The starting design is a 92-residue minibinder that lays its first helix, the following loop and its fourth strand against a HIT domain-containing protein from a marine metagenome.

Target sequence: MIREFKDTPFELKEQEILIDGEFFRVYPDAWPACDGHLLFVPKINTTECITKTLGEAIIYGDNLIKSGKIDGYNFGMNIGESAGQSVMWPHVHFIPRHKGDVEGFPGSVRLAHKGHRGSEYYGFHPEYKDEYRKAHPLLWKDEGETE

Starting binder sequence: GERVEVLPLELRDPDTDELLAESARVIIDEDAGVIDVEIEVDLSGVSDEKIERLQKRAARLAFLSVGVPNVRRIEARVEDGRIVVTIRYKPS

Computed backbone of the complex, before any changes:
Amino acid sequence: MIREFKDTPFELKEQEILIDGEFFRVYPDAWPACDGHLLFVPKINTTECITKTLGEAIIYGDNLIKSGKIDGYNFGMNIGESAGQSVMWPHVHFIPRHKGDVEGFPGSVRLAHKGHRGSEYYGFHPEYKDEYRKAHPLLWKDEGETE
Amino acid sequence: GERVEVLPLELRDPDTDELLAESARVIIDEDAGVIDVEIEVDLSGVSDEKIERLQKRAARLAFLSVGVPNVRRIEARVEDGRIVVTIRYKPS
């Protein structure tokens, strides 16, 4: 079990540190999903430090939106192997988004789970059903359009 | 080309919460992919330990406020009675 930050792989990434803050660090993701994909990493594995680190990611993303640099963002953590955590020290992914990034249906966070039911979105929002059917004439019917 | 802007920000004393600066002078060189954020702060009599904490706070503020995509490096230093944060990024 990793008990201290110095025993994490993040300690060894000293040359890649963007921000070495009082309670967290920021790194570029080593396998980025897009330009600007960052990791916000608490220096202490406690709920208090993790929560403050999550707050920093929100502040960063909100300021980028206010300044017009991005149109939105996703952020979050993989906690536990069952959620796909590979480094067993908490780290917050920050993924900037731009207009046009989402194809098909909204609700991107659901895609983290194979049971996301994205194809059923317009079944739950019938007010958009005509637009969905026009855009996806066969996909709507193929996998549980009835759900 | 190089341009200069004024950026609102709040740098506060980590012990007293006193507001030490409320803006920064920002020097932007888009061709080089470099931004310098200069914060005027009275560091007279301030311990080396507190100066380091203020540099970290300034770096955080500059990172959060300037917000450029594809940041490659951020460094803070003390220069002539001010804290200077240099942000290097890859221009689009």
């Amino acid at each position: 079990m990793i008990r201290e930050f110095k025993d994490t792989p993040f300690e060894l990434k000293e040359q890649e540190i963007l921000i070495d803050g009082e309670f967290f660090r920021v790194y570029p993701d080593a396998w980025p999903a897009c330009d600007g994909h960052l990791l916000f990493v608490p220096k202490i594995n406690t709920t208090e430090c993790i929560t403050k680190t999550l707050g920093e990611a929100i502040i960063y993303g909100d300021n980028l939106i206010k300044s017009g640099k991005i149109d939105g963002y996703n952020f979050g953590m993989n906690i536990g192997e069952s959620a796909g955590q590979s480094v067993m020290w908490p780290h917050v992914h920050f993924i900037p988004r731009h207009k046009g990034d989402v194809e098909g249906f909204p609700g991107s966070v659901r895609l983290a789970h194979k049971g996301h039911r994205g194809s059923e979105y317009y079944g739950f929002h019938p007010e958009y059903k005509d637009e969905y059917r026009k855009a996806h004439p066969l996909l709507w019917k193929d996998e549980g359009e009835t759900e | 080309g190089e341009r200069v802007e004024v950026l609102p920000l709040e740098l506060r004393d980590p012990d007293t919460d006193e507001l030490l600066a409320e803006s920064a002078r920002v020097i932007i060189d888009e061709d080089a992919g470099v931004i310098d954020v200069e914060i005027e702060v009275d560091l007279s009599g301030v311990s080396d330990e507190k100066i380091e904490r203020l540099q970290k706070r300034a770096a955080r503020l500059a990172f959060l406020s300037v917000g450029v995509p594809n940041v490659r490096r951020i460094e803070a230093r003390v220069e002539d009675g001010r804290i200077v944060v240099t942000i290097r990024y890859k221009p689009s």

The binder's Phe63 sits among the target's Ile19, Val26, Leu38, Phe40 and Tyr60, while its Leu64 leans on the target's Ile59 and Tyr60. Earlier in the helix, Arg57 and Arg60 form salt bridges with the target's Glu22 and Glu56, respectively, and Lys56 lies near the target's Lys43. Val71 and Ile74 of the binder cover the target's Leu18. All structures and binding effects here are computed estimates, and none has been tested by experiment.

The first step puts glutamate in place of Pro69, in the binder's loop, and is predicted to be tolerated, with binding about the same. The proline has no consistent partner, whereas the glutamate reaches the target's Ile70 and hydrogen bonds to its His98. These contacts apparently add little, and the starting design remains the running best.

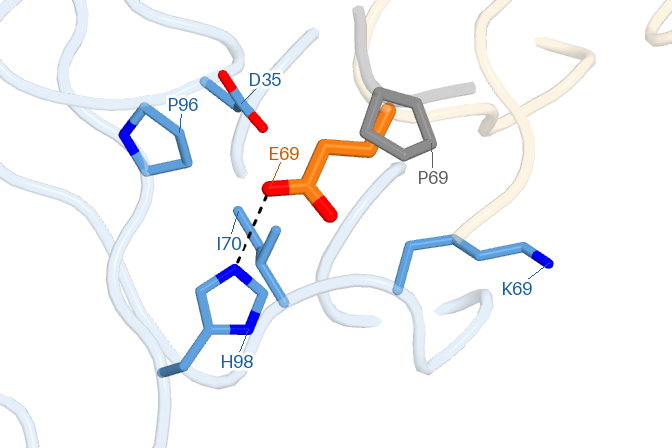
Glutamate in place of Pro69 near the target's Lys69, Ile70 and His98, with the old side chain gray, the new one orange and target residues blue. Only one of the repeated predictions is pictured each time, with dashes for its possible hydrogen bonds; the discussion ignores those that don't recur across predictions.

Histidine in place of Lys56, together with isoleucine in place of Leu64, is predicted to be damaging. The model no longer places the binder reliably, so there are no new contacts to read. Histidine should ease the repulsion from the target's Lys43, and isoleucine branches closer to the backbone than the leucine that met the target's Ile59 and Tyr60, but their effects cannot be separated. Neither is kept.

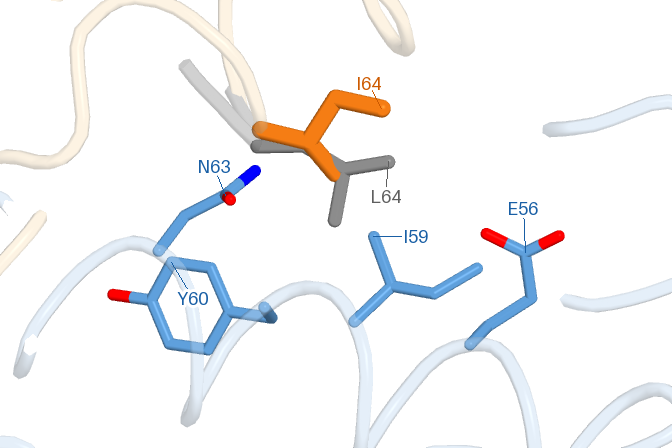
Isoleucine in place of Leu64, with the target's Glu56, Ile59, Tyr60 and Asn63.

With valine in place of Ile74, the binder is predicted to bind more tightly, and this becomes the running best. Both side chains touch the target's Leu18 and Ile19, so the contacts do not explain the gain. Valine suits a strand, and being one carbon smaller may let it settle more easily against this hydrophobic pair.

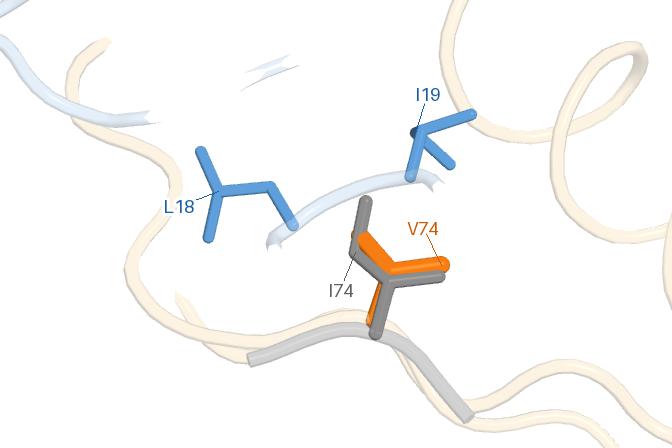
Valine in place of Ile74, beside the target's Leu18 and Ile19.

The next step combines arginine in place of Ser65 with glutamate in place of Pro69, and is predicted to weaken binding. On the helix, the arginine only grazes the target's Asn63, as the serine did, so it brings a charge without finding a partner. In the loop, the proline's contact with the target's Lys69 gives way to a hydrogen bond with its His98. Which change costs more is unclear, and the pair is dropped.

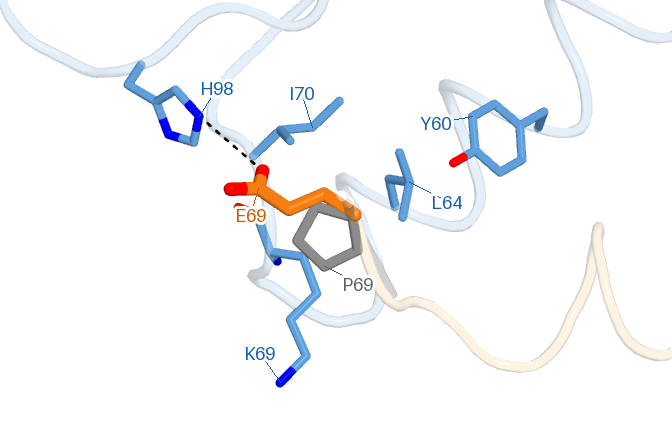
Glutamate in place of Pro69, with the target's Leu64, Lys69, Ile70 and His98.

Tyrosine in place of Phe63, again with glutamate in place of Pro69, is predicted to be damaging and is set aside. No dependable binding arrangement emerges. Since the glutamate alone was tolerated earlier, suspicion falls on the tyrosine, whose hydroxyl would have to fit into the largely hydrophobic pocket around the target's Ile19, Val26 and Phe40.

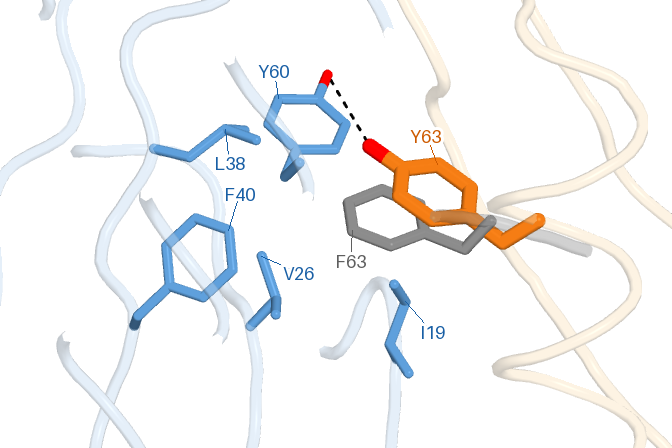
Tyrosine in place of Phe63, among the target's Ile19, Val26, Leu38, Phe40 and Tyr60.

A design with aspartate in place of Gly67 and arginine in place of Lys90 is predicted to bind more weakly, and the running best stands. Its position on the target becomes uncertain. Of these two loop residues, Lys90 only brushed the target's Asp35, while Gly67 made a backbone hydrogen bond to the target's Ser67. A side chain could crowd that close approach, though the glycine mutation is not tested alone.

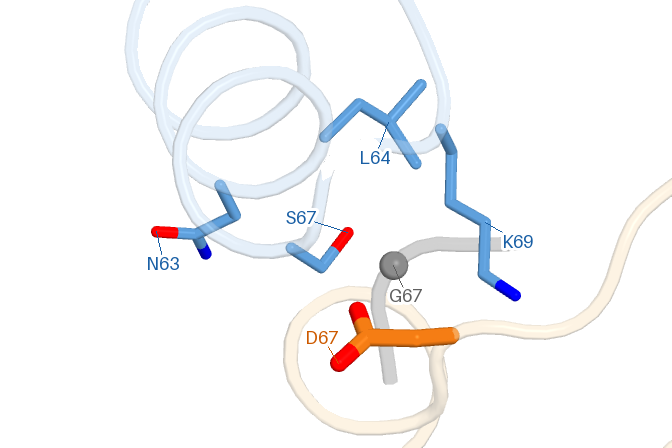
Aspartate in place of Gly67, near the target's Asn63, Leu64, Ser67 and Lys69.

Glutamate in place of Arg60, paired with glutamate in place of Pro69, is predicted to be advantageous, and both enter the running best. Arg60 lay against the target's Phe24 and paired with its Glu56. Glu60 instead nestles along the target's Gly21 to Phe24 and hydrogen bonds to the backbone of Glu22, Phe23 and Phe24. A carboxylate is well suited to accepting bonds from a run of backbone NH groups, which may outweigh the nearby charge of the target's Glu56. The binder's Arg53 also takes over the salt bridge to Glu22 from Arg57, while Glu69 simply keeps the proline's contact with the target's Lys69.

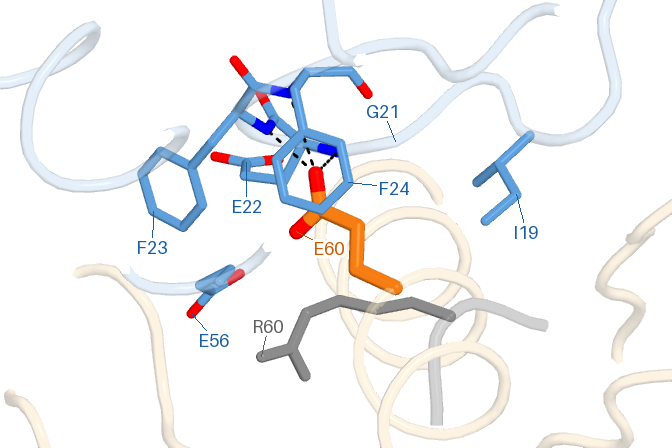
Glutamate in place of Arg60, with the target's Gly21, Glu22, Phe23, Phe24 and Glu56.

Proline in place of Glu38 and tyrosine in place of Lys56 are together predicted to be severely damaging, and neither is retained. The complex cannot be modeled with confidence. Glu38 had no regular contact with the target, but proline could disrupt the binder's third strand. Lys56 by now formed a salt bridge with the target's Asp20 and touched its Gly21 and Glu22, and tyrosine cannot supply that charge. Either change could be responsible.

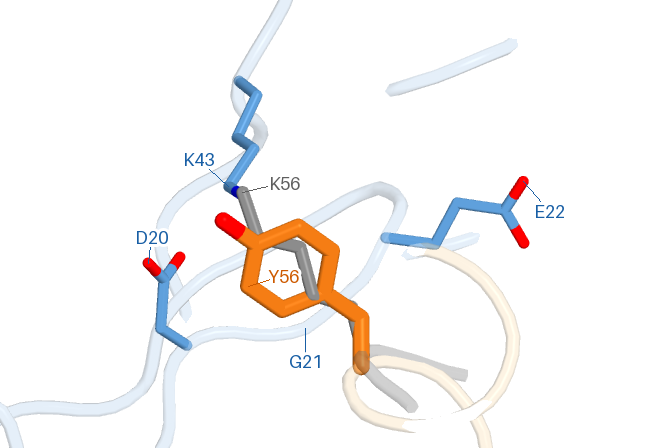
Tyrosine in place of Lys56, near the target's Asp20, Gly21, Glu22 and Lys43.

With isoleucine in place of Glu60, the binder is predicted to bind far more weakly, so the glutamate stays. The model finds no convincing way to dock this variant. Isoleucine cannot hydrogen bond through its side chain, which suggests that the target's backbone from Glu22 to Phe24 needs an acceptor, despite the aromatic rings around it.

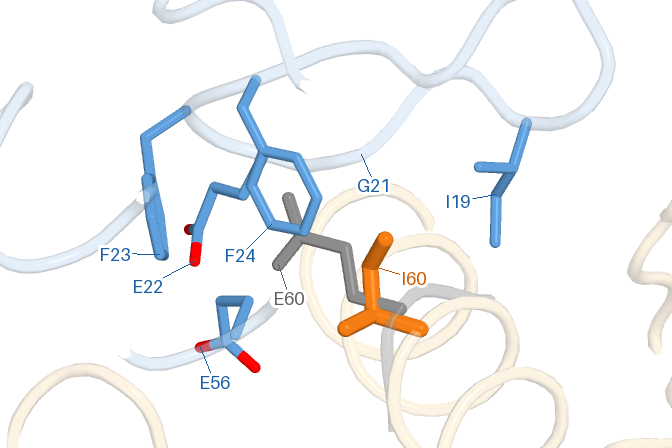
Isoleucine in place of Glu60, with the target's Gly21, Glu22, Phe23, Phe24 and Glu56.

Phenylalanine in place of Ala59, along with glutamine in place of Arg72, is predicted to be strongly damaging and is discarded. The binding geometry is again unresolved. Both original residues were marginal contacts, Ala59 from the helix to the target's Ile19, and Arg72 from the fourth strand to its Ile17 and Leu18. A large ring may not fit where the alanine sat, but the glutamine could also contribute.

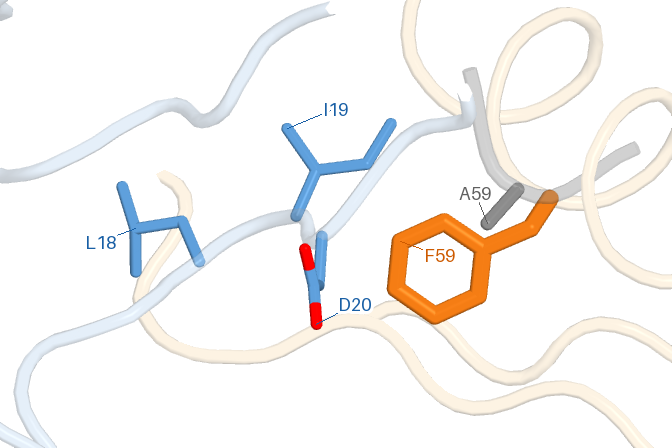
Phenylalanine in place of Ala59, beside the target's Leu18, Ile19 and Asp20.

Threonine in place of Leu64 and lysine in place of Arg72 are predicted to tighten binding, giving a new running best. In the preceding design, Leu64 touched the target's Glu56 and Tyr60. Thr64 keeps both, along with the backbone hydrogen bond to the target's Asn63, and also meets its Ile59. Lys72 remains as peripheral as the arginine. The contacts point toward a better fit for the compact threonine, although the gain belongs to the pair.

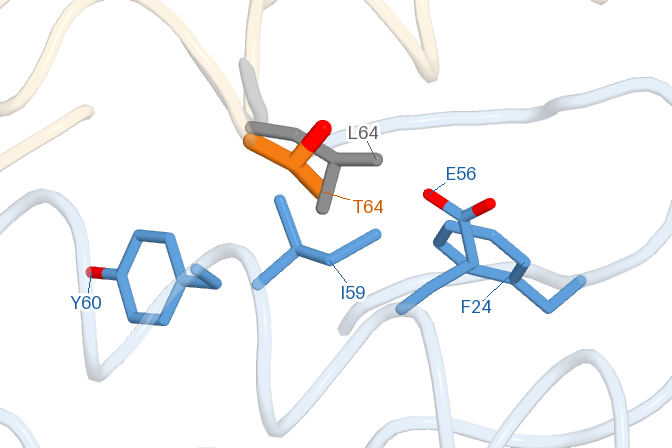
Threonine in place of Leu64, with the target's Phe24, Glu56, Ile59 and Tyr60.

Arginine in place of Glu60 restores the original residue and is predicted to be highly damaging. The arginine forms salt bridges with the target's Glu22 and Glu56, but the hydrogen bonds to the backbone of Glu22, Phe23 and Phe24 disappear, as does the salt bridge made by the binder's Arg53. This step isolates position 60 and suggests that satisfying the target's backbone matters more here than complementing its charge. Glu60 is retained.

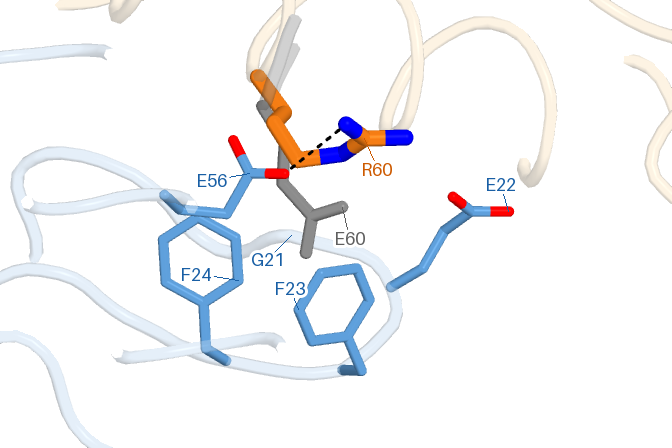
Arginine in place of Glu60, with the target's Glu22, Phe23, Phe24 and Glu56.

Weaker binding is predicted for serine in place of Arg53 combined with tyrosine in place of Arg73. On the helix, the salt bridge to the target's Glu22 becomes a hydrogen bond from a neutral side chain. On the strand, a hydrogen bond to the backbone of the target's Ile17 is exchanged for a glancing contact with its Leu18. Both losses may count, and the arginines stay.

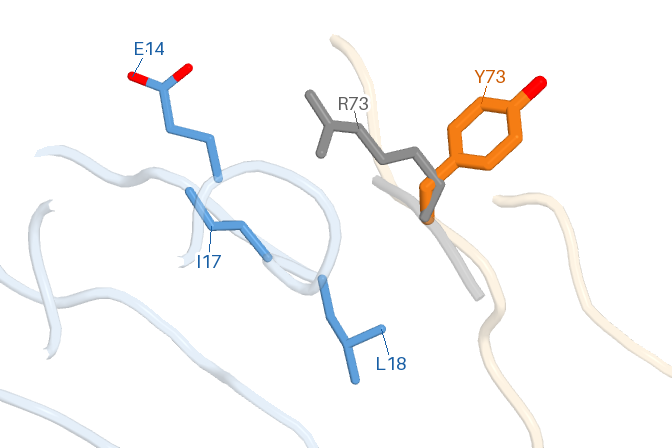
Tyrosine in place of Arg73, near the target's Glu14, Ile17 and Leu18.

Arginine in place of Ser65, this time alone, is predicted to be advantageous and joins the running best. Where serine just skimmed the target's Asn63, arginine lies along its Ile59 and forms a salt bridge with its Glu56. The binder's Thr64 gains a hydrogen bond to that same glutamate. Arginine found no such partner in the earlier step, perhaps because the binder's Arg60 then engaged Glu56 and the bulkier Leu64 stood next door.

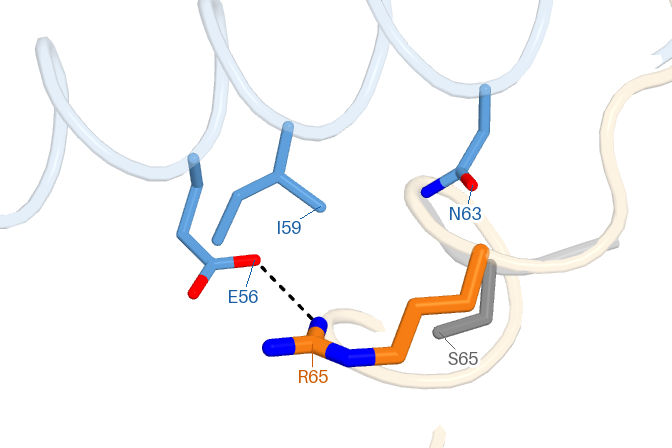
Arginine in place of Ser65, with the target's Glu56, Ile59 and Asn63.

The binder is predicted to bind much more weakly with arginine in place of Thr64, and the mutation is not carried forward. Arg64 pairs with the target's Glu56, but Arg65 loses its own bridge to that residue. Contact with the target's Tyr60 also goes, as does the hydrogen bond from the binder's Glu60 to the target's Phe24 backbone. The long side chain seems to compete with its neighbor and unsettle the helix's fit.

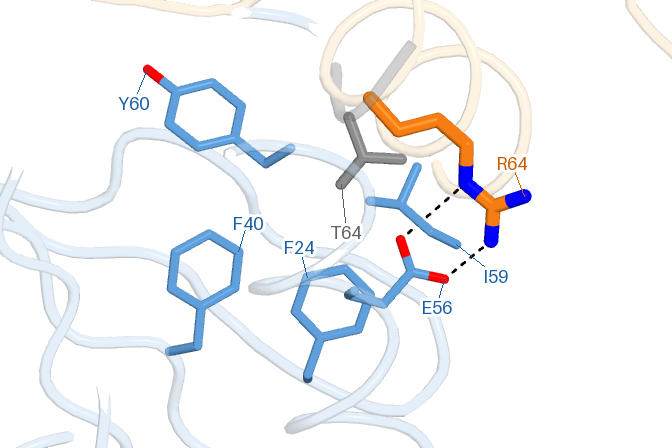
Arginine in place of Thr64, with the target's Phe24, Glu56, Ile59 and Tyr60.

Lysine in place of Val74 is predicted to be damaging, leaving the running best unchanged. It still touches the target's Ile19, but the backbone-to-backbone hydrogen bond that valine now makes with the target's Leu18 is gone. A flexible, charged residue probably holds the strand less well against this hydrophobic edge.

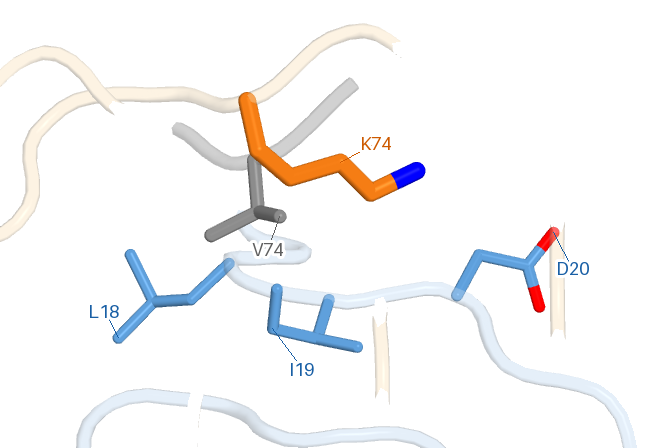
Lysine in place of Val74, beside the target's Leu18, Ile19 and Asp20.

Asparagine in place of Thr64, with leucine in place of Glu69, is predicted to weaken binding greatly and is rejected. Asn64 hydrogen bonds to both the side chain and backbone of the target's Glu56, yet loses contact with its Ile59. Leu69 touches the target's Leu64 instead of its Lys69, and the binder's Val74 loses its backbone bond to the target's Leu18. The extra polar bond apparently does not compensate, though the blame cannot be divided between the mutations.

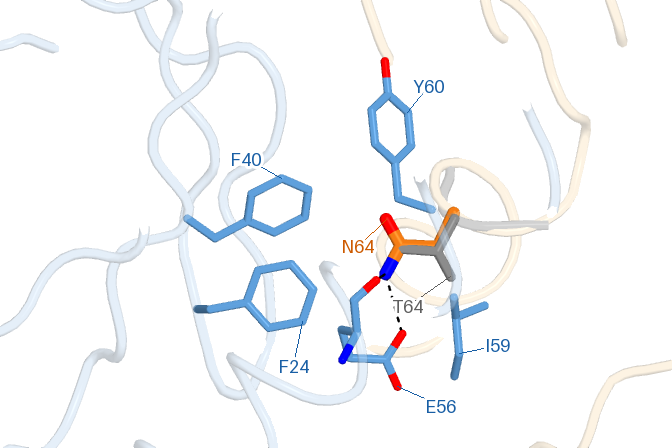
Asparagine in place of Thr64, with the target's Phe24, Glu56, Ile59 and Tyr60.

The best design overall carries Glu60, Thr64, Arg65, Glu69, Lys72 and Val74. It is predicted to bind far more tightly than the starting design, and its interface is modeled with confidence.

Final binder sequence: GERVEVLPLELRDPDTDELLAESARVIIDEDAGVIDVEIEVDLSGVSDEKIERLQKRAAELAFTRVGVENVKRVEARVEDGRIVVTIRYKPS

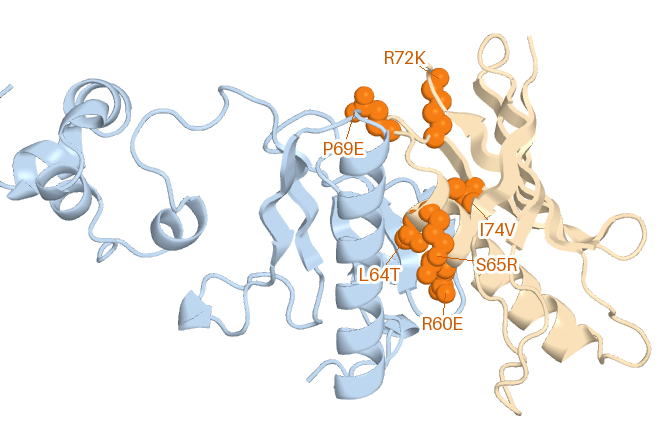
The final complex, with the target pale blue, the binder pale orange and the side chains that differ from the start as orange spheres.

For this target, the predictions favor a helix with glutamate at binder position 60, bonded to the target's backbone from Glu22 to Phe24, and phenylalanine at 63, in the pocket formed by the target's Ile19, Val26, Phe40 and Tyr60. They favor a compact threonine at 64 and, in that setting, arginine at 65, both engaging the target's Glu56 and Ile59. Valine at 74 suits the target's Leu18 and Ile19. On evidence from paired mutations, basic residues at binder positions 53, 56 and 73, alanine at 59 and glycine at 67 are worth keeping, while 69 accepts proline or glutamate.

The predictions argue against isoleucine or arginine at 60, arginine at 64 and lysine at 74, and less directly against tyrosine at 63. Above all, they disfavor gaining a salt bridge to this acidic surface at the expense of backbone hydrogen bonds and close packing.